# Shaping a minibinder for a carboxymuconolactone decarboxylase family protein

The target is a carboxymuconolactone decarboxylase family protein from an Acidobacteriota bacterium.

Target sequence: MVPILYRTLGHSPAALSAYLALNEKLLSATIGLALREKIALAISQTNGCGYCISAHSMLARMSGVDDKGVEDARAGRSSDMREAAALALAVMLVTDRGWVSDEHLAGARTAGLSDAELVEIVAIVATLTFSNYTNHLAHTEIDFPRAPYLPGE

Starting binder sequence: DDSDSDDDDEVIKLLEQFLESVERDAGDDNPELLLVGRHIVRQVLRALKRGGNREAIREFIEFFMDA

Predicted starting complex, target first:
Amino acid sequence: MVPILYRTLGHSPAALSAYLALNEKLLSATIGLALREKIALAISQTNGCGYCISAHSMLARMSGVDDKGVEDARAGRSSDMREAAALALAVMLVTDRGWVSDEHLAGARTAGLSDAELVEIVAIVATLTFSNYTNHLAHTEIDFPRAPYLPGE
Amino acid sequence: DDSDSDDDDEVIKLLEQFLESVERDAGDDNPELLLVGRHIVRQVLRALKRGGNREAIREFIEFFMDA
Repeated sequence: MVPILYRTLGHSPAALSAYLALNEKLLSATIGLALREKIALAISQTNGCGYCISAHSMLARMSGVDDKGVEDARAGRSSDMREAAALALAVMLVTDRGWVSDEHLAGARTAGLSDAELVEIVAIVATLTFSNYTNHLAHTEIDFPRAPYLPGE
Repeated sequence: DDSDSDDDDEVIKLLEQFLESVERDAGDDNPELLLVGRHIVRQVLRALKRGGNREAIREFIEFFMDA
């Protein structure tokens, strides 16, 4: 009934409430639900969180992302240039501990990402890191339909 | 439009059933389960409002209802 991530966070009512508040506010983000879920997939793949990959594959489909779109987002790719820039930035924030070169940031702006969307990407990275790390720490069992391996995994 | 409204009504009824299930499972010991349940409902309602995939939405709700 209740996914194990939420039960794990529930050991601390403060942590659970903070996590839920972050997710609630981001539902209304300017970046939109579909791209938010694609970013979540890219981050979770980068961090190696099978739980979050599986959960966000289901959420992405709810937002209208098809199977190819899910597969591409997990690989950090999109056929849409603006989305590709958002995914690249999100992955770089994760891999480079928040450091992004001036060149990459300018490229993201040229691709059409507004200042609001850039800040929202940082917020999404933080929120997914929260869940990715919780699942890693607790060795949570995946209680969503398991996402398949990507080609070449 | 009338078909879309009927589909939305069906999803809302499923969400009401889901919340009732969460309330029973929460009991007096786990008020946090209500917070989680309401969050899941808001995710579904946001997807509906944005024209999300209704088949995927139904599958999502049914997954949590243990049907």

All structures and effects described here come from a prediction model rather than measurement, and real binding may differ.

## Near the target's N-terminus

What does S21->E do in the binder's first helix? The calculation is indifferent to it. S21 only grazes the target's M1, and the longer, charged glutamate finds no stable partner. The starting design remains the baseline.

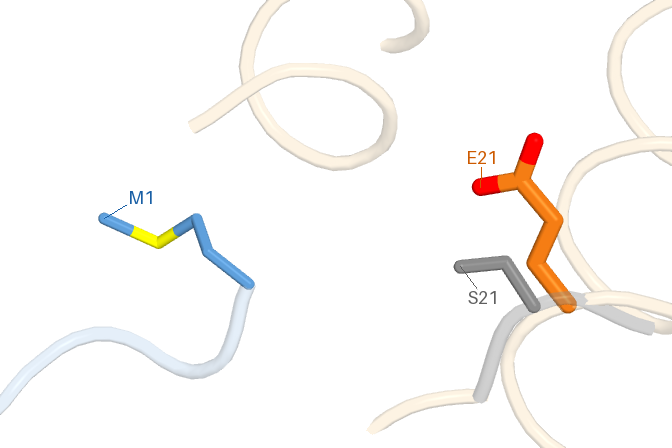
S21->E near the target's M1, with the old side chain in gray, the new one in orange and target residues in blue. Throughout, dashed lines are the polar contacts of just the one model drawn; only those that persist from model to model count as bonds in the text.

How does F64->M fare in the third helix? It ranks higher and becomes the baseline. F64 rests against the target's P3 and F144. Methionine keeps P3 and gives up F144, but lies against M1 and forms a backbone hydrogen bond with it. A flexible hydrophobic chain may suit the target's N-terminal loop better than a rigid ring.

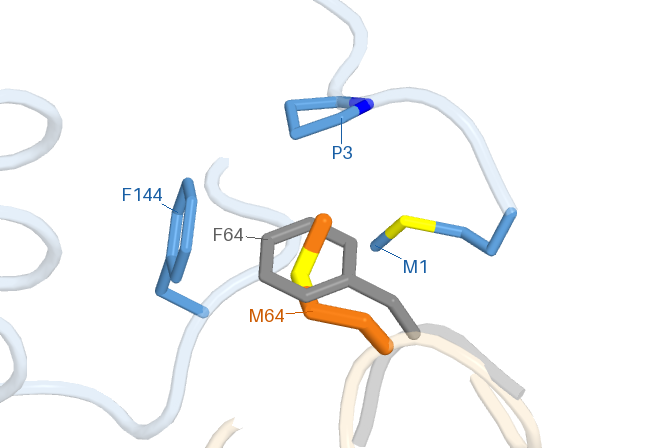
F64->M with the target's M1, P3 and F144.

## The binder's second helix and the following loop

Does A47->M, late in the second helix, matter? Computed binding stays about level, so the mutation is not kept. Alanine already touches the target's M62, and methionine extends to L59 as well. However, the binder's F60 loses L59 and its V44 loses M62, so contacts may simply be redistributed.

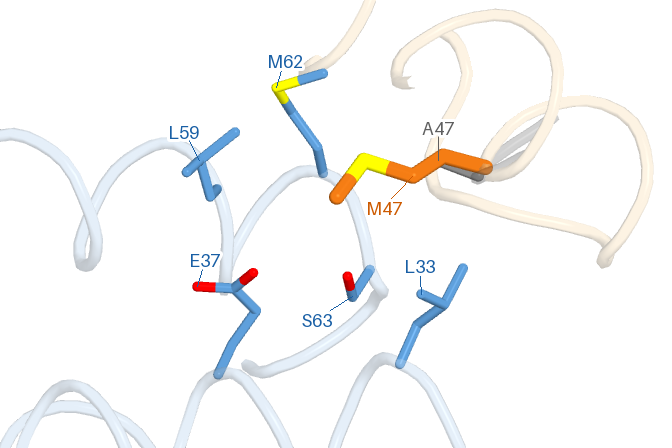
A47->M with the target's L33, L59, M62 and S63.

What happens when V36->I in the second helix accompanies N53->M in the following loop? The pair is strongly disfavored by the calculation. I36 retains valine's contacts with the target's Y6 and L16 and adds V2. M53 preserves the backbone hydrogen bond to the target's M62 and adds G64. The binder's H39 loses its hydrogen bond to the target's E24, but the contacts do not readily explain so large a drop, and neither mutation can be singled out.

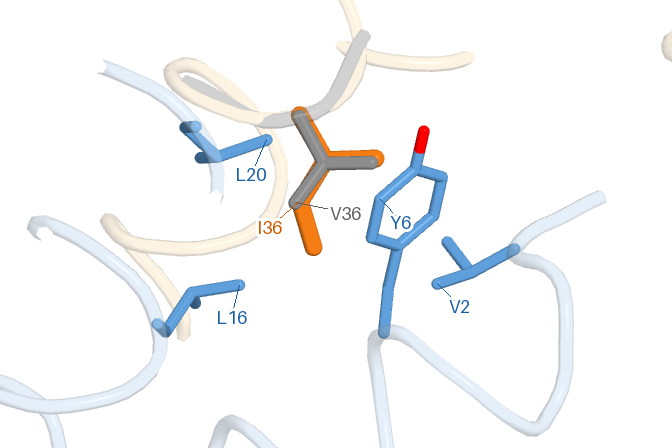
V36->I with the target's V2, Y6, L16 and L20.

## The binder's C-terminal end

What about F63->W in the third helix together with A67->L at the chain's end? This combination is expected to enhance affinity, and both mutations join the baseline. Tryptophan loses the target's M1 but keeps M58, D143, F144 and P145. It also hydrogen-bonds to the D143 backbone, which a phenylalanine ring cannot do. Where alanine reaches only the target's M1, leucine also covers V2, P3 and D143. The binder's M64 meanwhile trades its M1 contacts for F144. Either mutation, or both, could supply the gain.

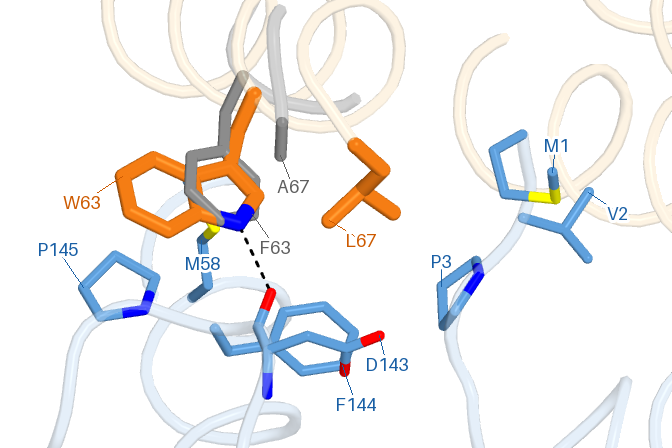
F63->W and A67->L with the target's M1, V2, P3, M58, D143, F144 and P145.

With the target's acidic D143 nearby, how does L67->K compare? Computed binding goes down. Lysine forms a salt bridge with D143 and a hydrogen bond to its backbone, but abandons leucine's contacts with M1, V2 and P3. A charge pair that must compete with water is probably worth less here than nonpolar packing, and L67 stays.

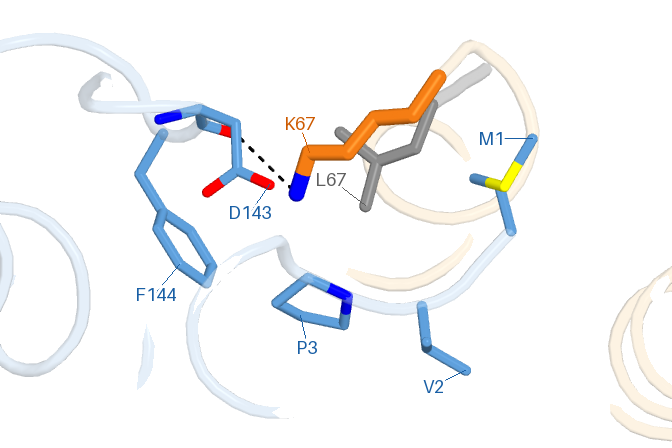
L67->K with the target's M1, V2, P3 and D143.

## Along the second helix

What follows from pairing V36->T with H39->F? The rank hardly moves, and the baseline is unchanged. The more polar threonine holds the target's V2 and Y6 but lets go of L16. Phenylalanine still lies on L20, N23 and E24, while losing histidine's contact with Y6 and its hydrogen bond to E24. That bond appears dispensable in this pairing, although new contacts from the binder's L33, I40 and R46 may compensate.

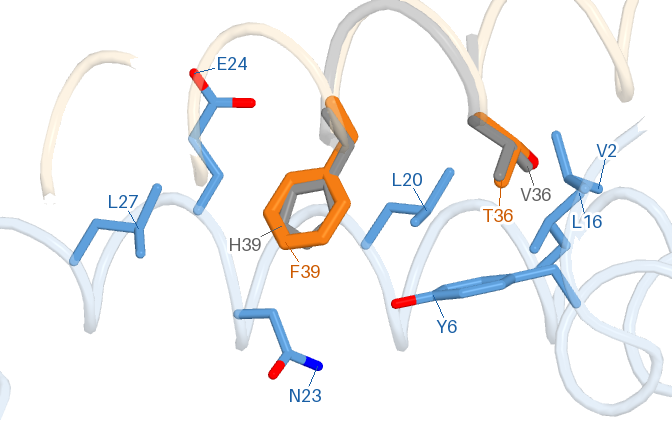
V36->T and H39->F with the target's V2, Y6, L16, L20, N23 and E24.

Does moving a side-chain branch, as in L35->I, make a difference? It is computed to be roughly neutral and is not adopted. Both residues merely brush the target's L20, so little at the interface seems to depend on this difference in shape.

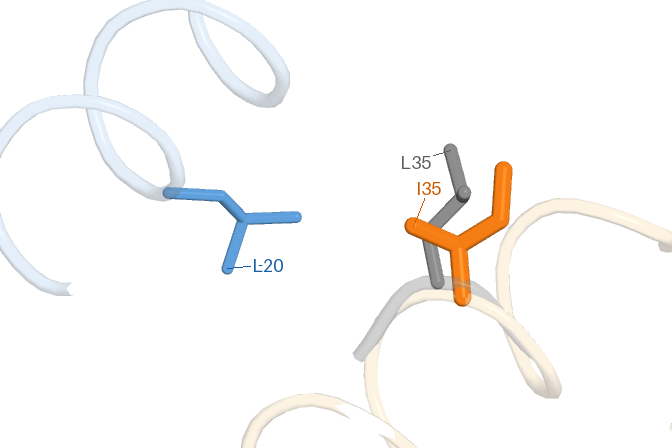
L35->I beside the target's L20.

How does the middle of this helix respond to I40->P? The design ranks far lower, and the mutation is dropped. I40 makes only faint contact with the target's P3 and Y6, yet with proline the model cannot place the binder reliably. Proline lacks the backbone NH needed for helical hydrogen bonding, so it probably distorts a helix that carries much of the interface.

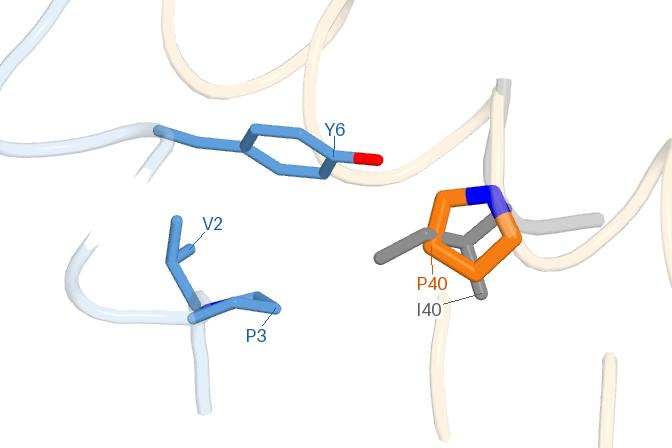
I40->P with the target's V2, P3 and Y6.

What does the charge reversal E32->R do early in the helix? Predicted affinity is essentially unchanged, and E32 stays. Glutamate leans on the target's L16, while arginine touches both L16 and P13. These partners are nonpolar, so they likely respond to the side chain's carbon stem more than to its charge.

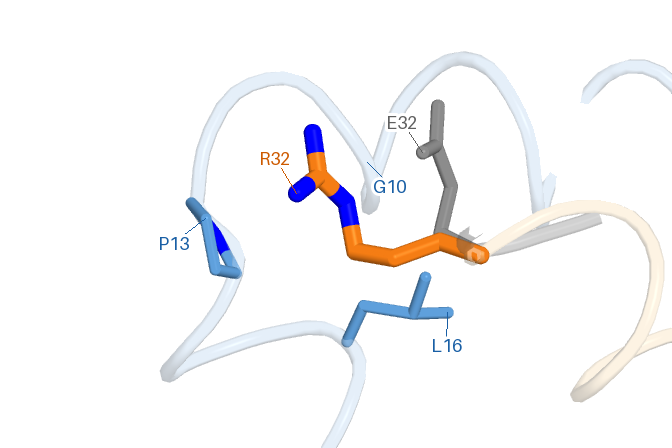
E32->R with the target's G10, P13 and L16.

And if the charge is preserved, with R46->K? The two designs rank about equally, so the baseline stands. Arginine hydrogen-bonds to the backbone of the target's L27 and rests on its L33. Lysine lies against both leucines and bonds to S28 instead. Each offers a long stem with a hydrogen-bond donor at the tip, which may be all this site needs.

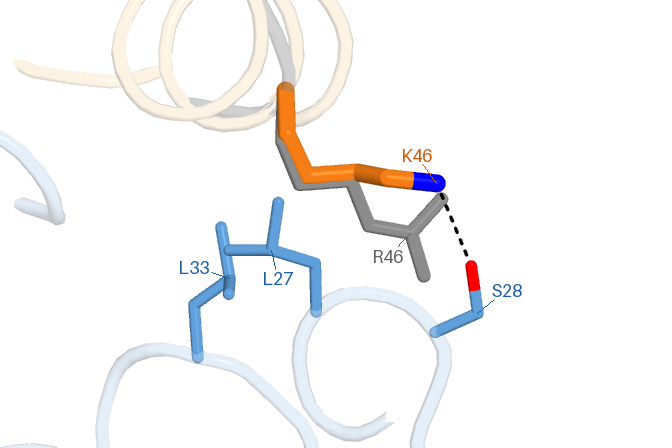
R46->K with the target's L27, S28 and L33.

What is the effect of one extra carbon, in V44->I? It is computed to be unfavorable, and valine is retained. Both side chains meet the target's M62, so the added bulk reaches no new partner. Other contacts shift, with some gained but two useful-looking ones lost: the binder's V22 leaves the target's V2, and its M64 leaves F144. The larger residue may nudge the helices out of their preferred arrangement.

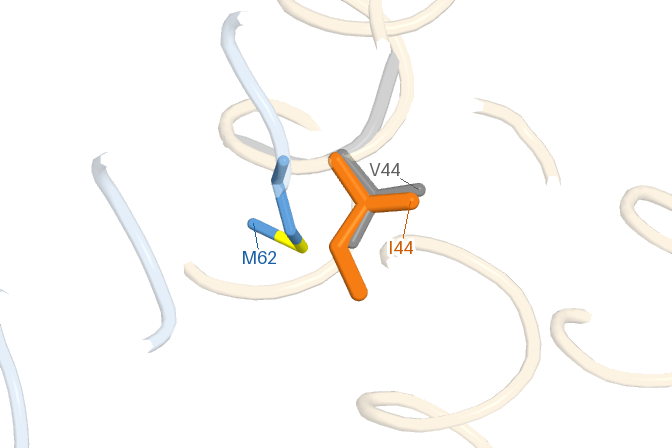
V44->I beside the target's M62.

How does the second helix take L35->F combined with I40->V? Computed binding falls sharply, and neither is kept. Like leucine, F35 only skims the target's L20, while V40 loses isoleucine's light touch on P3 and Y6. Again the binder's V22 and M64 part from the target's V2 and F144. Such small changes at the mutated sites explain little. Disturbed packing within the binder is possible, but this trial cannot show which mutation is responsible.

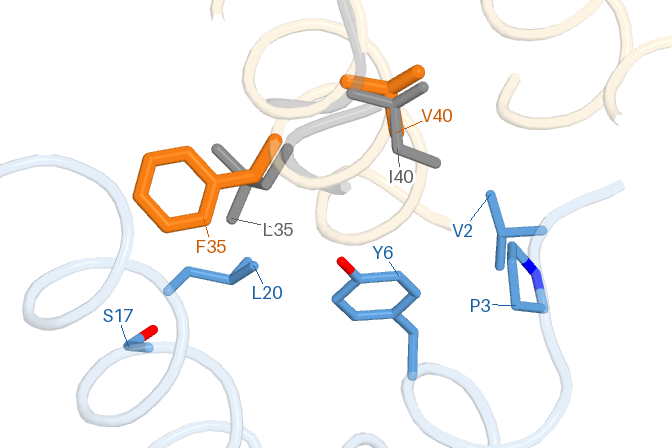
L35->F and I40->V with the target's V2, P3, Y6 and L20.

Does L33->M, near the start of the binder's second helix, change the picture? The calculation shows no clear preference, so leucine remains. It grazes the target's V2 and R7, and methionine extends that to Y6 and L16. All these contacts are tenuous, which may be why the extra reach counts for little.

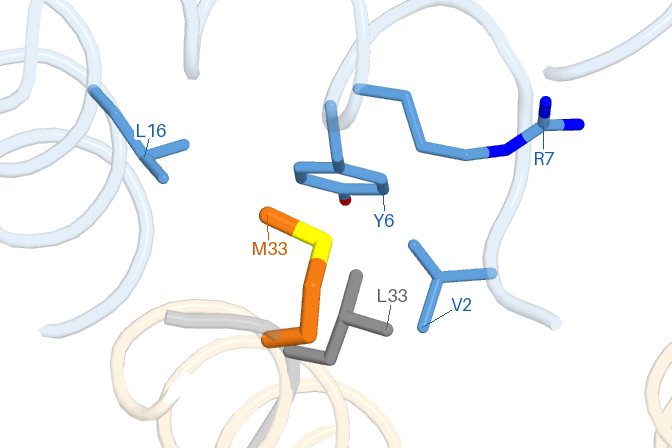
The binder's L33->M with the target's V2, Y6, R7 and L16.

## Facing the target's terminal loops

What happens when the tryptophan changes places, through W63->I and L67->W? The pair is expected to reduce affinity greatly and is set aside. I63 keeps the target's M58 and P145 but loses F144 and D143, including the hydrogen bond. W67 retains leucine's partners, adds F144 and takes over bonding to the D143 backbone. The same target residues are thus covered, suggesting that the ring's placement matters, although the two mutations are not separated here.

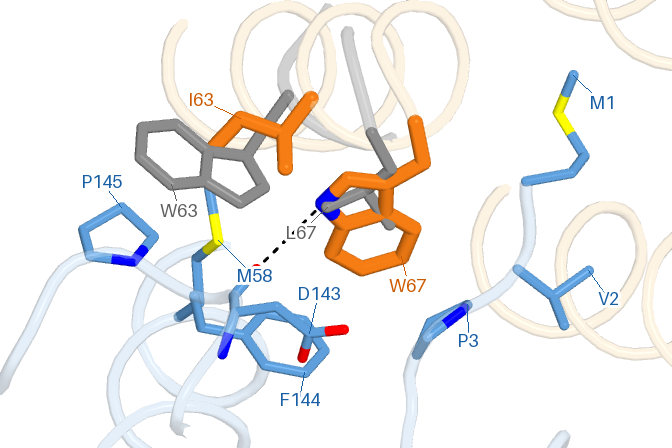
W63->I and L67->W with the target's M1, V2, P3, M58, D143, F144 and P145.

How does an aromatic ring fare in the first helix, with S21->F? It ranks lower than the baseline and is not retained. Phenylalanine makes no more than serine's glancing contact with the target's M1, while the binder's V22 and L67 both lose the target's V2. Since glutamate was tolerated here on the starting design, the difficulty may be a bulky nonpolar ring with little to pack against.

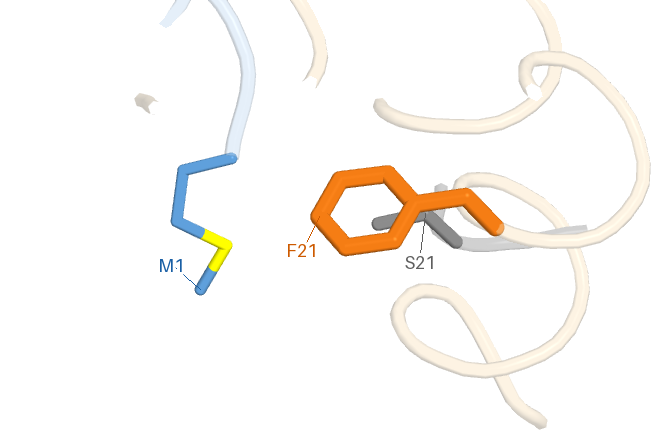
S21->F near the target's M1.

## What the target wants

The best design carries F64->M, F63->W and A67->L. It ranks far higher than the start, and its interface is predicted with confidence.

Final binder sequence: DDSDSDDDDEVIKLLEQFLESVERDAGDDNPELLLVGRHIVRQVLRALKRGGNREAIREFIEWMMDL

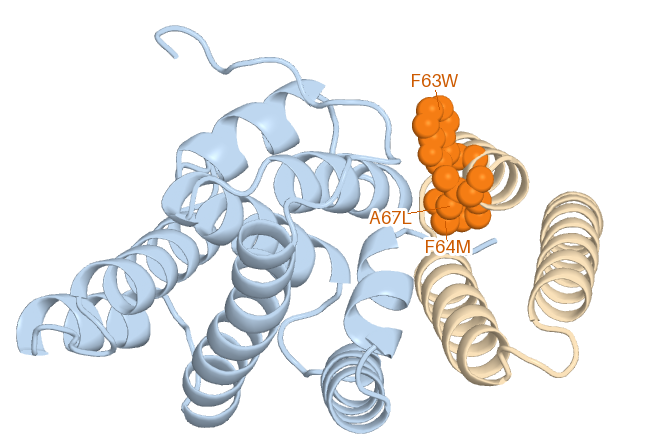
The whole final complex, with the target in pale blue, the binder in pale orange and side chains that differ from the start as orange spheres.

The predictions favor hydrophobic coverage of the target's terminal loops by the binder's C-terminal end. Position 63 suits a large aromatic that lies on M58, F144 and P145 and can hydrogen-bond to the D143 backbone. Position 64 suits flexible methionine against P3 and F144, and position 67 suits leucine across M1, V2 and P3. The binder's V22 and D25 also engage this N-terminal loop.

The binder's V44, A47, I57 and F60 supply nonpolar packing around the target's M62, with valine preferred to isoleucine at 44, while N53 adds a backbone hydrogen bond. Further along the interface, the binder's V36 covers the target's V2, Y6 and L16, its H39 and R42 make polar contacts with E24, and its Q43 and R46 meet L27. Positions 32, 33, 35, 46 and 47 tolerate the single substitutions tried, without computed benefit.

The predictions argue against proline within the second helix, phenylalanine at 21 and trading the nonpolar contacts at 67 for a salt bridge. They also strongly disfavor three pairs: V36->I with N53->M, L35->F with I40->V, and W63->I with L67->W.